Designing a minibinder for Haloprofundus thioredoxin

The target is thioredoxin from Haloprofundus.

Target sequence: MTVRLKDFYADWCGPCKTQDPILEELEADYGDVDFEKVNVDEEQDIANQYQVRSLPTLVVENDDGVVDRFVGVTQREDIEAALQEAGA

Starting binder sequence: MRELIRRIRDLLEGEKDPRRFLERLREIIRDEEFIRIMKEHYPILLNMLVEEHSELSKMEEVSEEDVNDQRDILRHILKLLEELAQ

A model of the two together, with the target as the first chain:
């Protein structure tokens, strides 16, 4: 089971900067999870595909599809639970 | 486009009162040219501005801290619109 976390962000997004260190800690602990940063100004088609309407938005997914979705700054514990649900 | 850019710049530089800032920002958010350009080029940014503006407008009292994000978003919008006008 491949587990991926998509981090939808933009350079102008202040709360995204608060989210970044939380994701960096998780990435260090979850080496088998694919952490993907998606700049919504550069990847508008991907942001549209996932219907991202606000930032930050985190999408946890696996081979079966989207497992969980978070809008706004999300704490480590909630993200970890979603990663484990997805198979991490 | 030049007049919209001027209105946004004047608001950012000239309005210090949080309530009056929100009232004047409302006129920009309702501007048809602004909406059209933002929907075409920066729809997520537009949505965040409009949704936050709506929530703040419902508050009985607003502080400078409450509107700081709105000012930051609008500053970024101003920069983007200036680049489009080039």
């Amino acid at each position: 089971m491949t587990v991926r976390l998509k981090d939808f962000y933009a350079d102008w997004c202040g709360p995204c900067k608060t989210q970044d260190p939380i994701l960096e800690e998780l990435e260090a602990d979850y080496g088998d999870v694919d952490f993907e940063k998606v700049n919504v100004d550069e990847e508008q088609d991907i942001a549209n595909q996932y219907q991202v309407r606000s930032l930050p938005t985190l999408v946890v997914e696996n081979d079966d599809g989207v497992v969980d979705r978070f809008v706004g700054v999300t704490q480590r514990e909630d993200i970890e639970a979603a990663l484990q649900e997805a198979g991490a | 486009m030049r007049e919209l850019i001027r209105r946004i710049r004047d608001l950012l530089e000239g309005e210090k009162d949080p309530r009056r800032f929100l009232e004047r920002l409302r006129e920009i958010i309702r501007d048809e040219e602004f909406i059209r350009i933002m929907k075409e080029h920066y729809p997520i940014l537009l949505n965040m501005l409009v949704e936050e503006h709506s929530e703040l407008s419902k508050m009985e009292e607003v502080s400078e801290e409450d509107v700081n994000d709105q000012r930051d978003i609008l500053r970024h919008i101003l920069k983007l619109l200036e680049e489009l006008a080039q």

All structures and outcomes here are model predictions, and none has been tested by experiment.

What happens when the starting binder receives the swaps Y42R+H76Y? Prediction: the calculation strongly favors the pair, which becomes the running best. The starting design has no reliable placement on the target. Now binder R42, in a loop, forms a salt bridge with target D41, while Y76, in the fifth helix, rests against target W12. Charge pairing and aromatic packing could both help, but the trial cannot separate them.

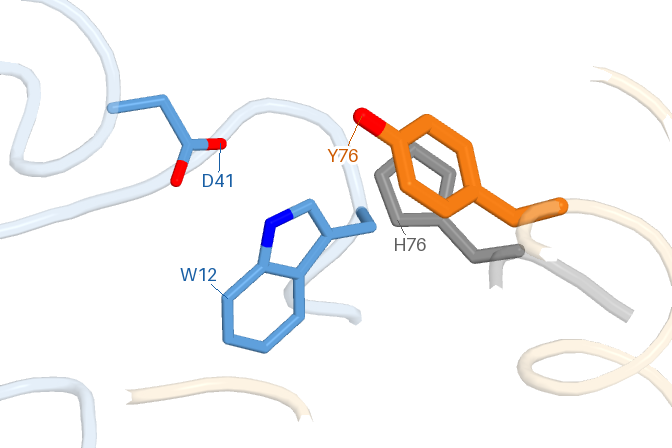
H76Y near target W12 and D41, with the old side chain gray, the new one orange and target residues blue. Only one of the repeated predictions is pictured each time, with dashes for its possible hydrogen bonds; the text counts only contacts that most of the models share.

How does L45N+Y76Q fare? Prediction: it comes out far behind. Binder L45, in the fourth helix, and Y76 both lie against target W12, and with polar amides in their place the binder loses its defined position. The tryptophan's broad ring probably needs a more hydrophobic covering.

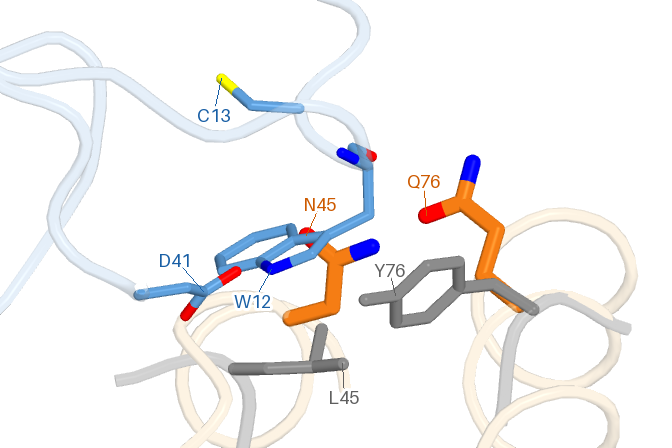
L45N+Y76Q laid onto the earlier pose, with target W12, C13 and D41.

What about R42G+L45M? Prediction: the calculation shows no real preference, so the running best stands. Glycine gives up the salt bridge to target D41, while methionine takes over leucine's contact with target W12. Either both swaps matter little or their effects cancel.

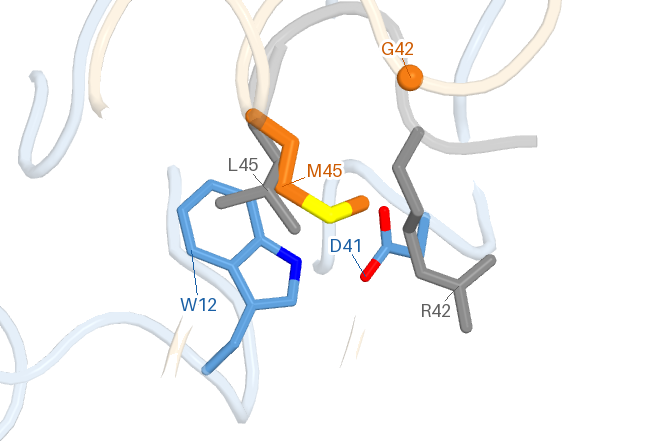
R42G+L45M beside target W12 and D41.

What does P43T+N47D do in the fourth helix? Prediction: it is heavily disfavored. Neither residue at binder position 43 makes lasting contact with the target. At 47, a hydrogen bond to the backbone of target R53 gives way to a salt bridge with that residue. The backbone bond may be worth more, or the proline may help shape the start of the helix.

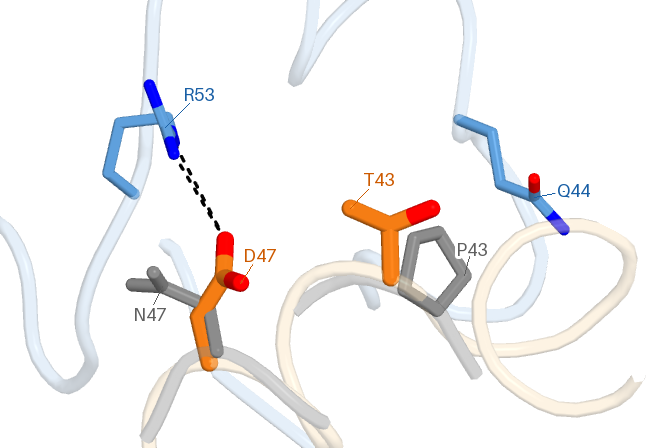
P43T+N47D with target Q44 and R53.

Where does L45M+E51K land? Prediction: it comes out ahead and becomes the running best. Binder M45 keeps the contact with target W12, and K51 grazes target S54, where glutamate had no stable contact. Binder I73 also settles onto W12, and Y76 reaches target D11. Flexible methionine may allow a closer fit, and lysine may suit this acidic target, but neither effect is isolated.

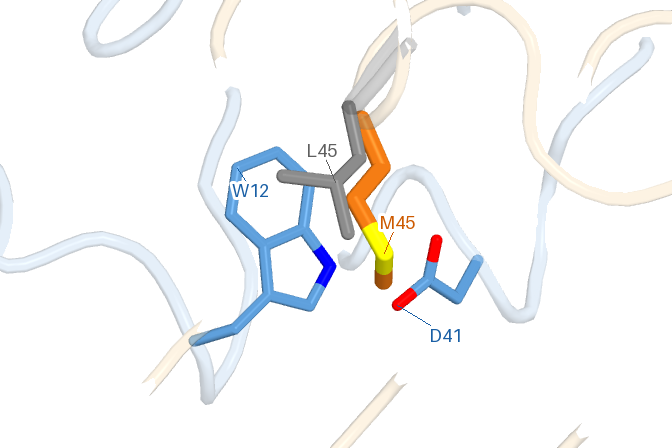
L45M near target W12 and D41.

What follows from D72T, in the fifth helix? Prediction: the calculation favors it, and it is carried forward. The aspartate made no lasting contact, whereas threonine sits against target W12, probably because an uncharged side chain with a methyl group suits the ring better. Binder R42 packs less against target D41 but keeps its salt bridge.

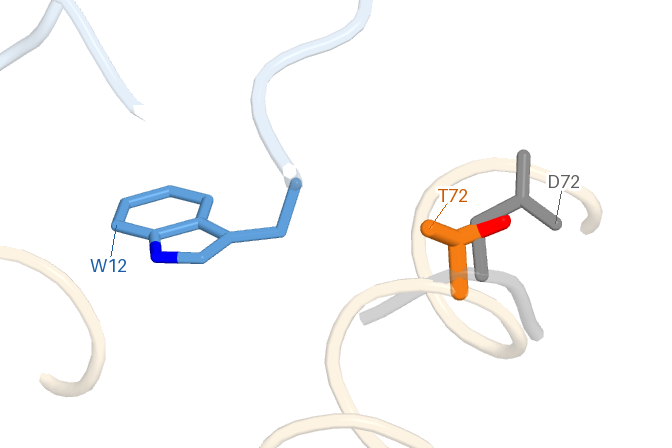
D72T beside target W12.

How does I73L+Y76H compare with the running best? Prediction: it falls far behind. Both new binder residues still touch target W12, but histidine lacks tyrosine's contact with target D11, and binder T72 leaves W12. R42 regains its packing against target D41, yet the fifth helix seems to fit less well.

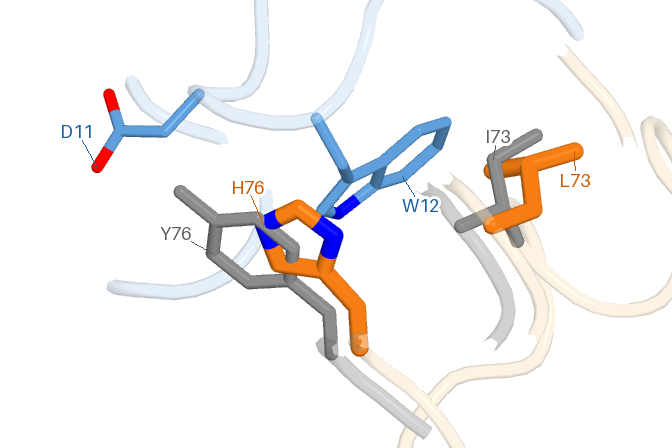
I73L+Y76H with target D11 and W12.

What about M48F, in the fourth helix? Prediction: the two come out about level, and methionine stays. Binder M48 lies against target W12, S54 and L55. Phenylalanine keeps W12 and L55 and trades S54 for P15, apparently an even exchange on a largely nonpolar patch.

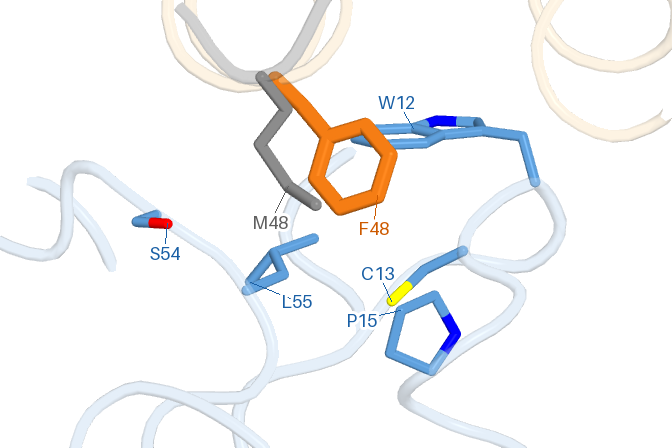
M48F among target W12, C13, P15, S54 and L55.

What is the effect of I44Y+M48L? Prediction: the pair is strongly disfavored. Binder I44 nestles among target V40, V52, R53 and L55, close to the patch M48 covers. After the swaps, the binder has no dependable placement. Tyrosine may be too bulky for that hollow, though the leucine could also be responsible.

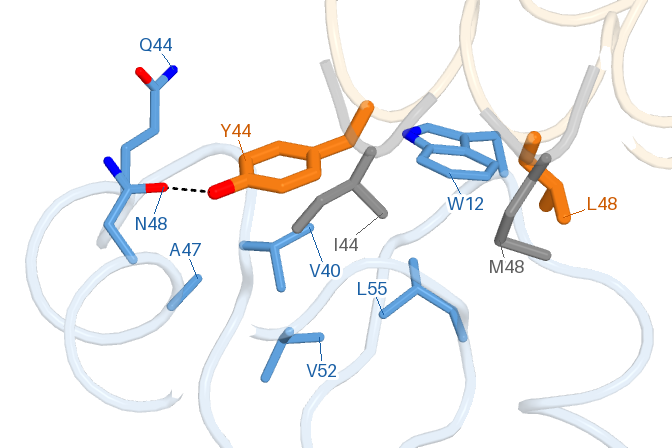
I44Y+M48L with target W12, V40, Q44, A47, N48, V52 and L55.

How does I44L+Y76F turn out? Prediction: it comes out well behind, by a large margin. Leucine meets the same target residues as isoleucine, and phenylalanine still touches target D11 and W12, so the contacts do not explain the result. Isoleucine's branching or tyrosine's hydroxyl may matter.

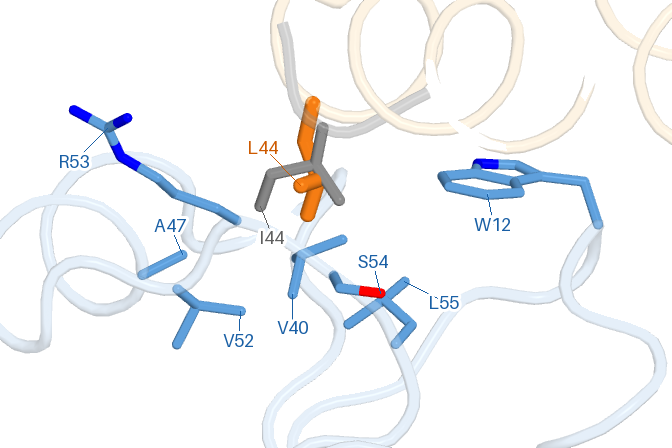
I44L with target W12, V40, A47, V52, R53, S54 and L55.

And I44F+Y76M? Prediction: the calculation disfavors it sharply. The contacts of binder I44 around target V40 and L55, and of Y76 with target D11 and W12, give way to an uncertain placement. A ring could crowd the hollow at 44, while methionine offers no flat face at 76.

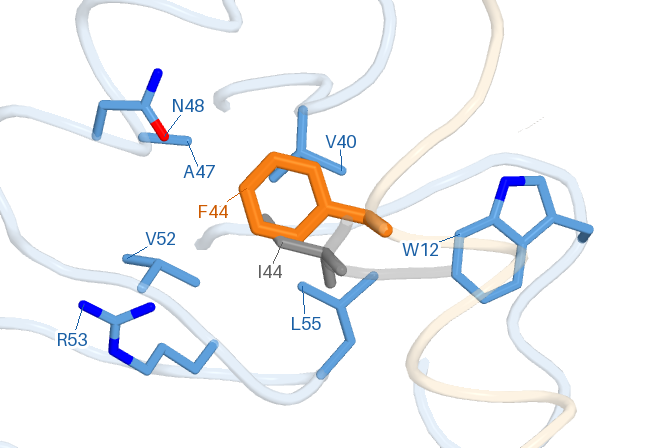
I44F with target W12, V40, A47, N48, V52, R53 and L55.

What does M48S do on its own? Prediction: it comes out behind. Serine still touches target W12 but loses target S54 and L55. A short, polar side chain probably leaves too much of this patch uncovered.

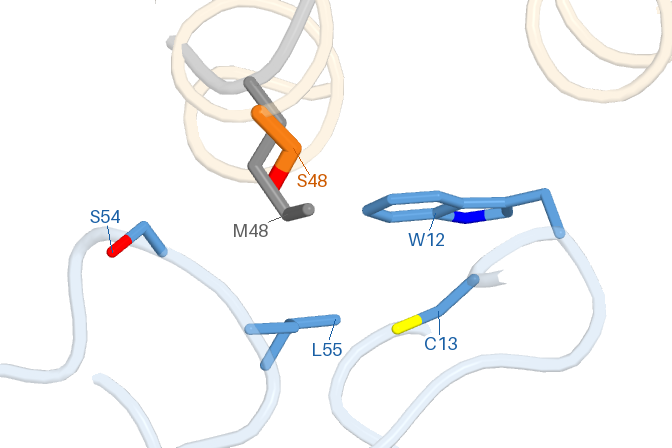
M48S near target W12, C13, S54 and L55.

What happens with R42Q in the binder's loop? Prediction: it is disfavored. The salt bridge to target D41 becomes a hydrogen bond, and binder I44 picks up target W12. The charge pair appears useful here, although the level result for R42G+L45M suggests it is not indispensable.

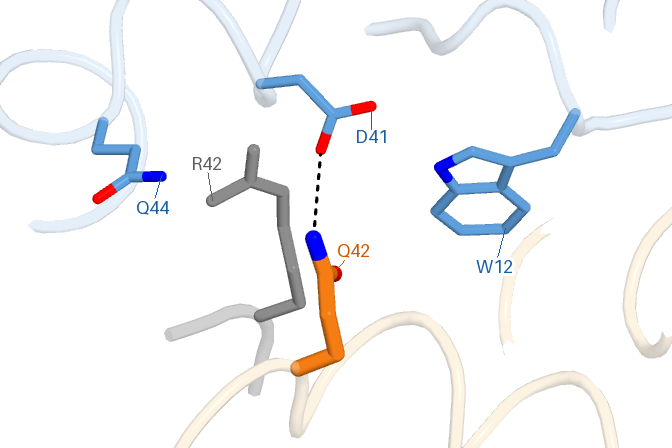
R42Q with target W12, D41 and Q44.

How does I44V+M45W fare? Prediction: it ends up far behind. The smaller valine loses target V40 and V52, keeps R53 and L55, and picks up W12. Binder W45 retains target W12 and adds packing and a hydrogen bond with D41, while binder Y76 loses target D11. The new contacts may not make up for an underfilled hollow, or the bulky tryptophan may shift the binder.

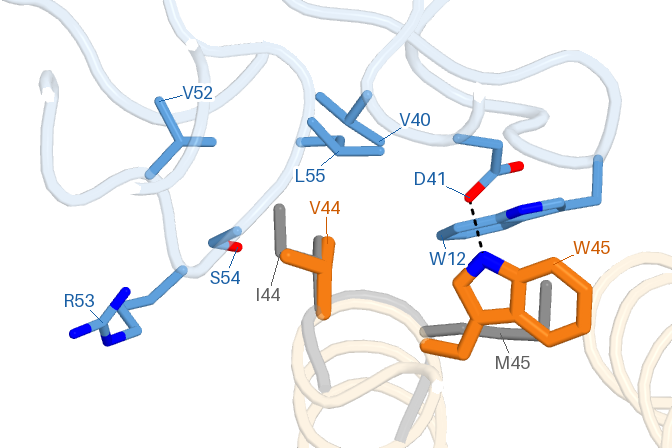
I44V+M45W with target W12, V40, D41, V52, R53, S54 and L55.

What about M48L by itself? Prediction: the calculation heavily disfavors it. Leucine touches target W12 and C13 but lets go of S54 and L55. Binder I44 gains target S54, while I73 loses W12. Hydrophobicity alone seems insufficient at 48, and this swap could account for much of the I44Y+M48L result.

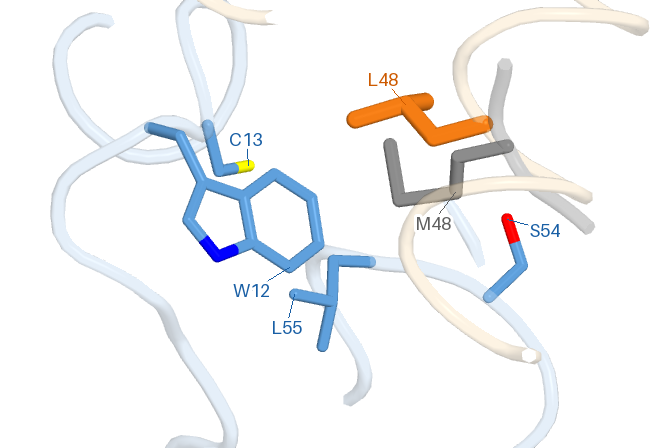
M48L near target W12, C13, S54 and L55.

Where does M48Y+I73M leave the design? Prediction: it comes out behind. Both new residues touch target W12, but tyrosine misses S54 and L55. Binder I44 also loses target R53, while R42 regains packing against D41. Since phenylalanine was tolerated at 48, the added hydroxyl may be unwelcome, though I73M could share the blame.

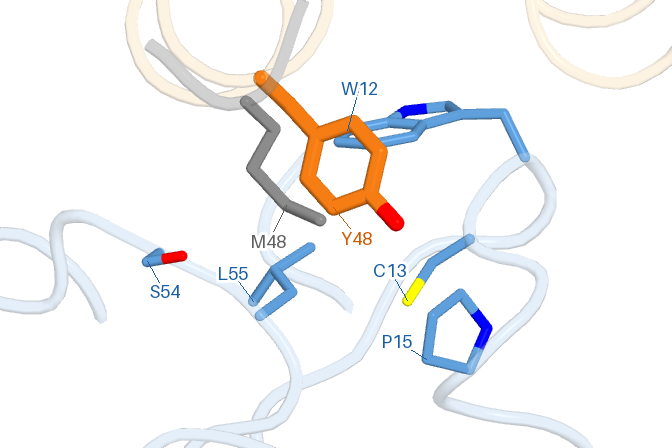
M48Y with target W12, C13, P15, S54 and L55.

What does R42A+I73T do? Prediction: it is strongly disfavored. Alanine cannot form the salt bridge to target D41, and threonine at 73 only brushes target W12. Binder T72 loses W12 as well, although I44 gains it. Because glycine at 42 was tolerated alongside L45M, the thinner packing around the tryptophan may be the larger cost.

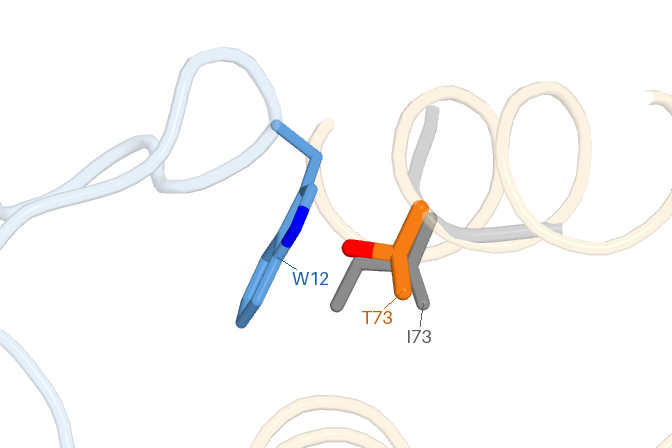
I73T beside target W12.

The best design overall carries Y42R+L45M+E51K+D72T+H76Y. It comes out far ahead of the start in the prediction, with a confidently modelled interface.

Final binder sequence: MRELIRRIRDLLEGEKDPRRFLERLREIIRDEEFIRIMKEHRPIMLNMLVKEHSELSKMEEVSEEDVNDQRTILRYILKLLEELAQ

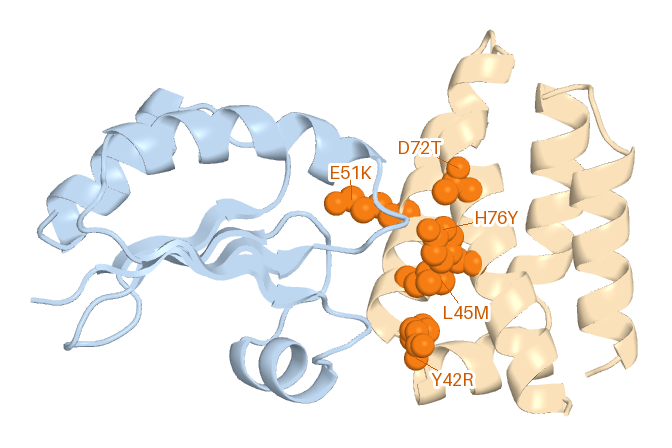
The final complex, with the target pale blue, the binder pale orange and the side chains that differ from the start as orange spheres.

The predictions favor a binder that surrounds target W12 with largely nonpolar side chains: methionine at 45 and 48, threonine at 72, isoleucine at 73 and tyrosine at 76, which also reaches target D11. Position 48 seems to need a hydrophobic side chain that spans target W12 and L55, as methionine and phenylalanine do. Isoleucine at 44 fills the hollow formed by target V40, V52, R53 and L55. The favored polar contacts are binder R42 pairing with target D41 and binder N47 bonding to the backbone of target R53.

The calculations argue against serine or leucine at 48, glutamine at 42 and aspartate at 72. Every variant that replaces I44, N47, I73 or Y76 also falls behind, so these are best kept, although each was changed only together with another residue.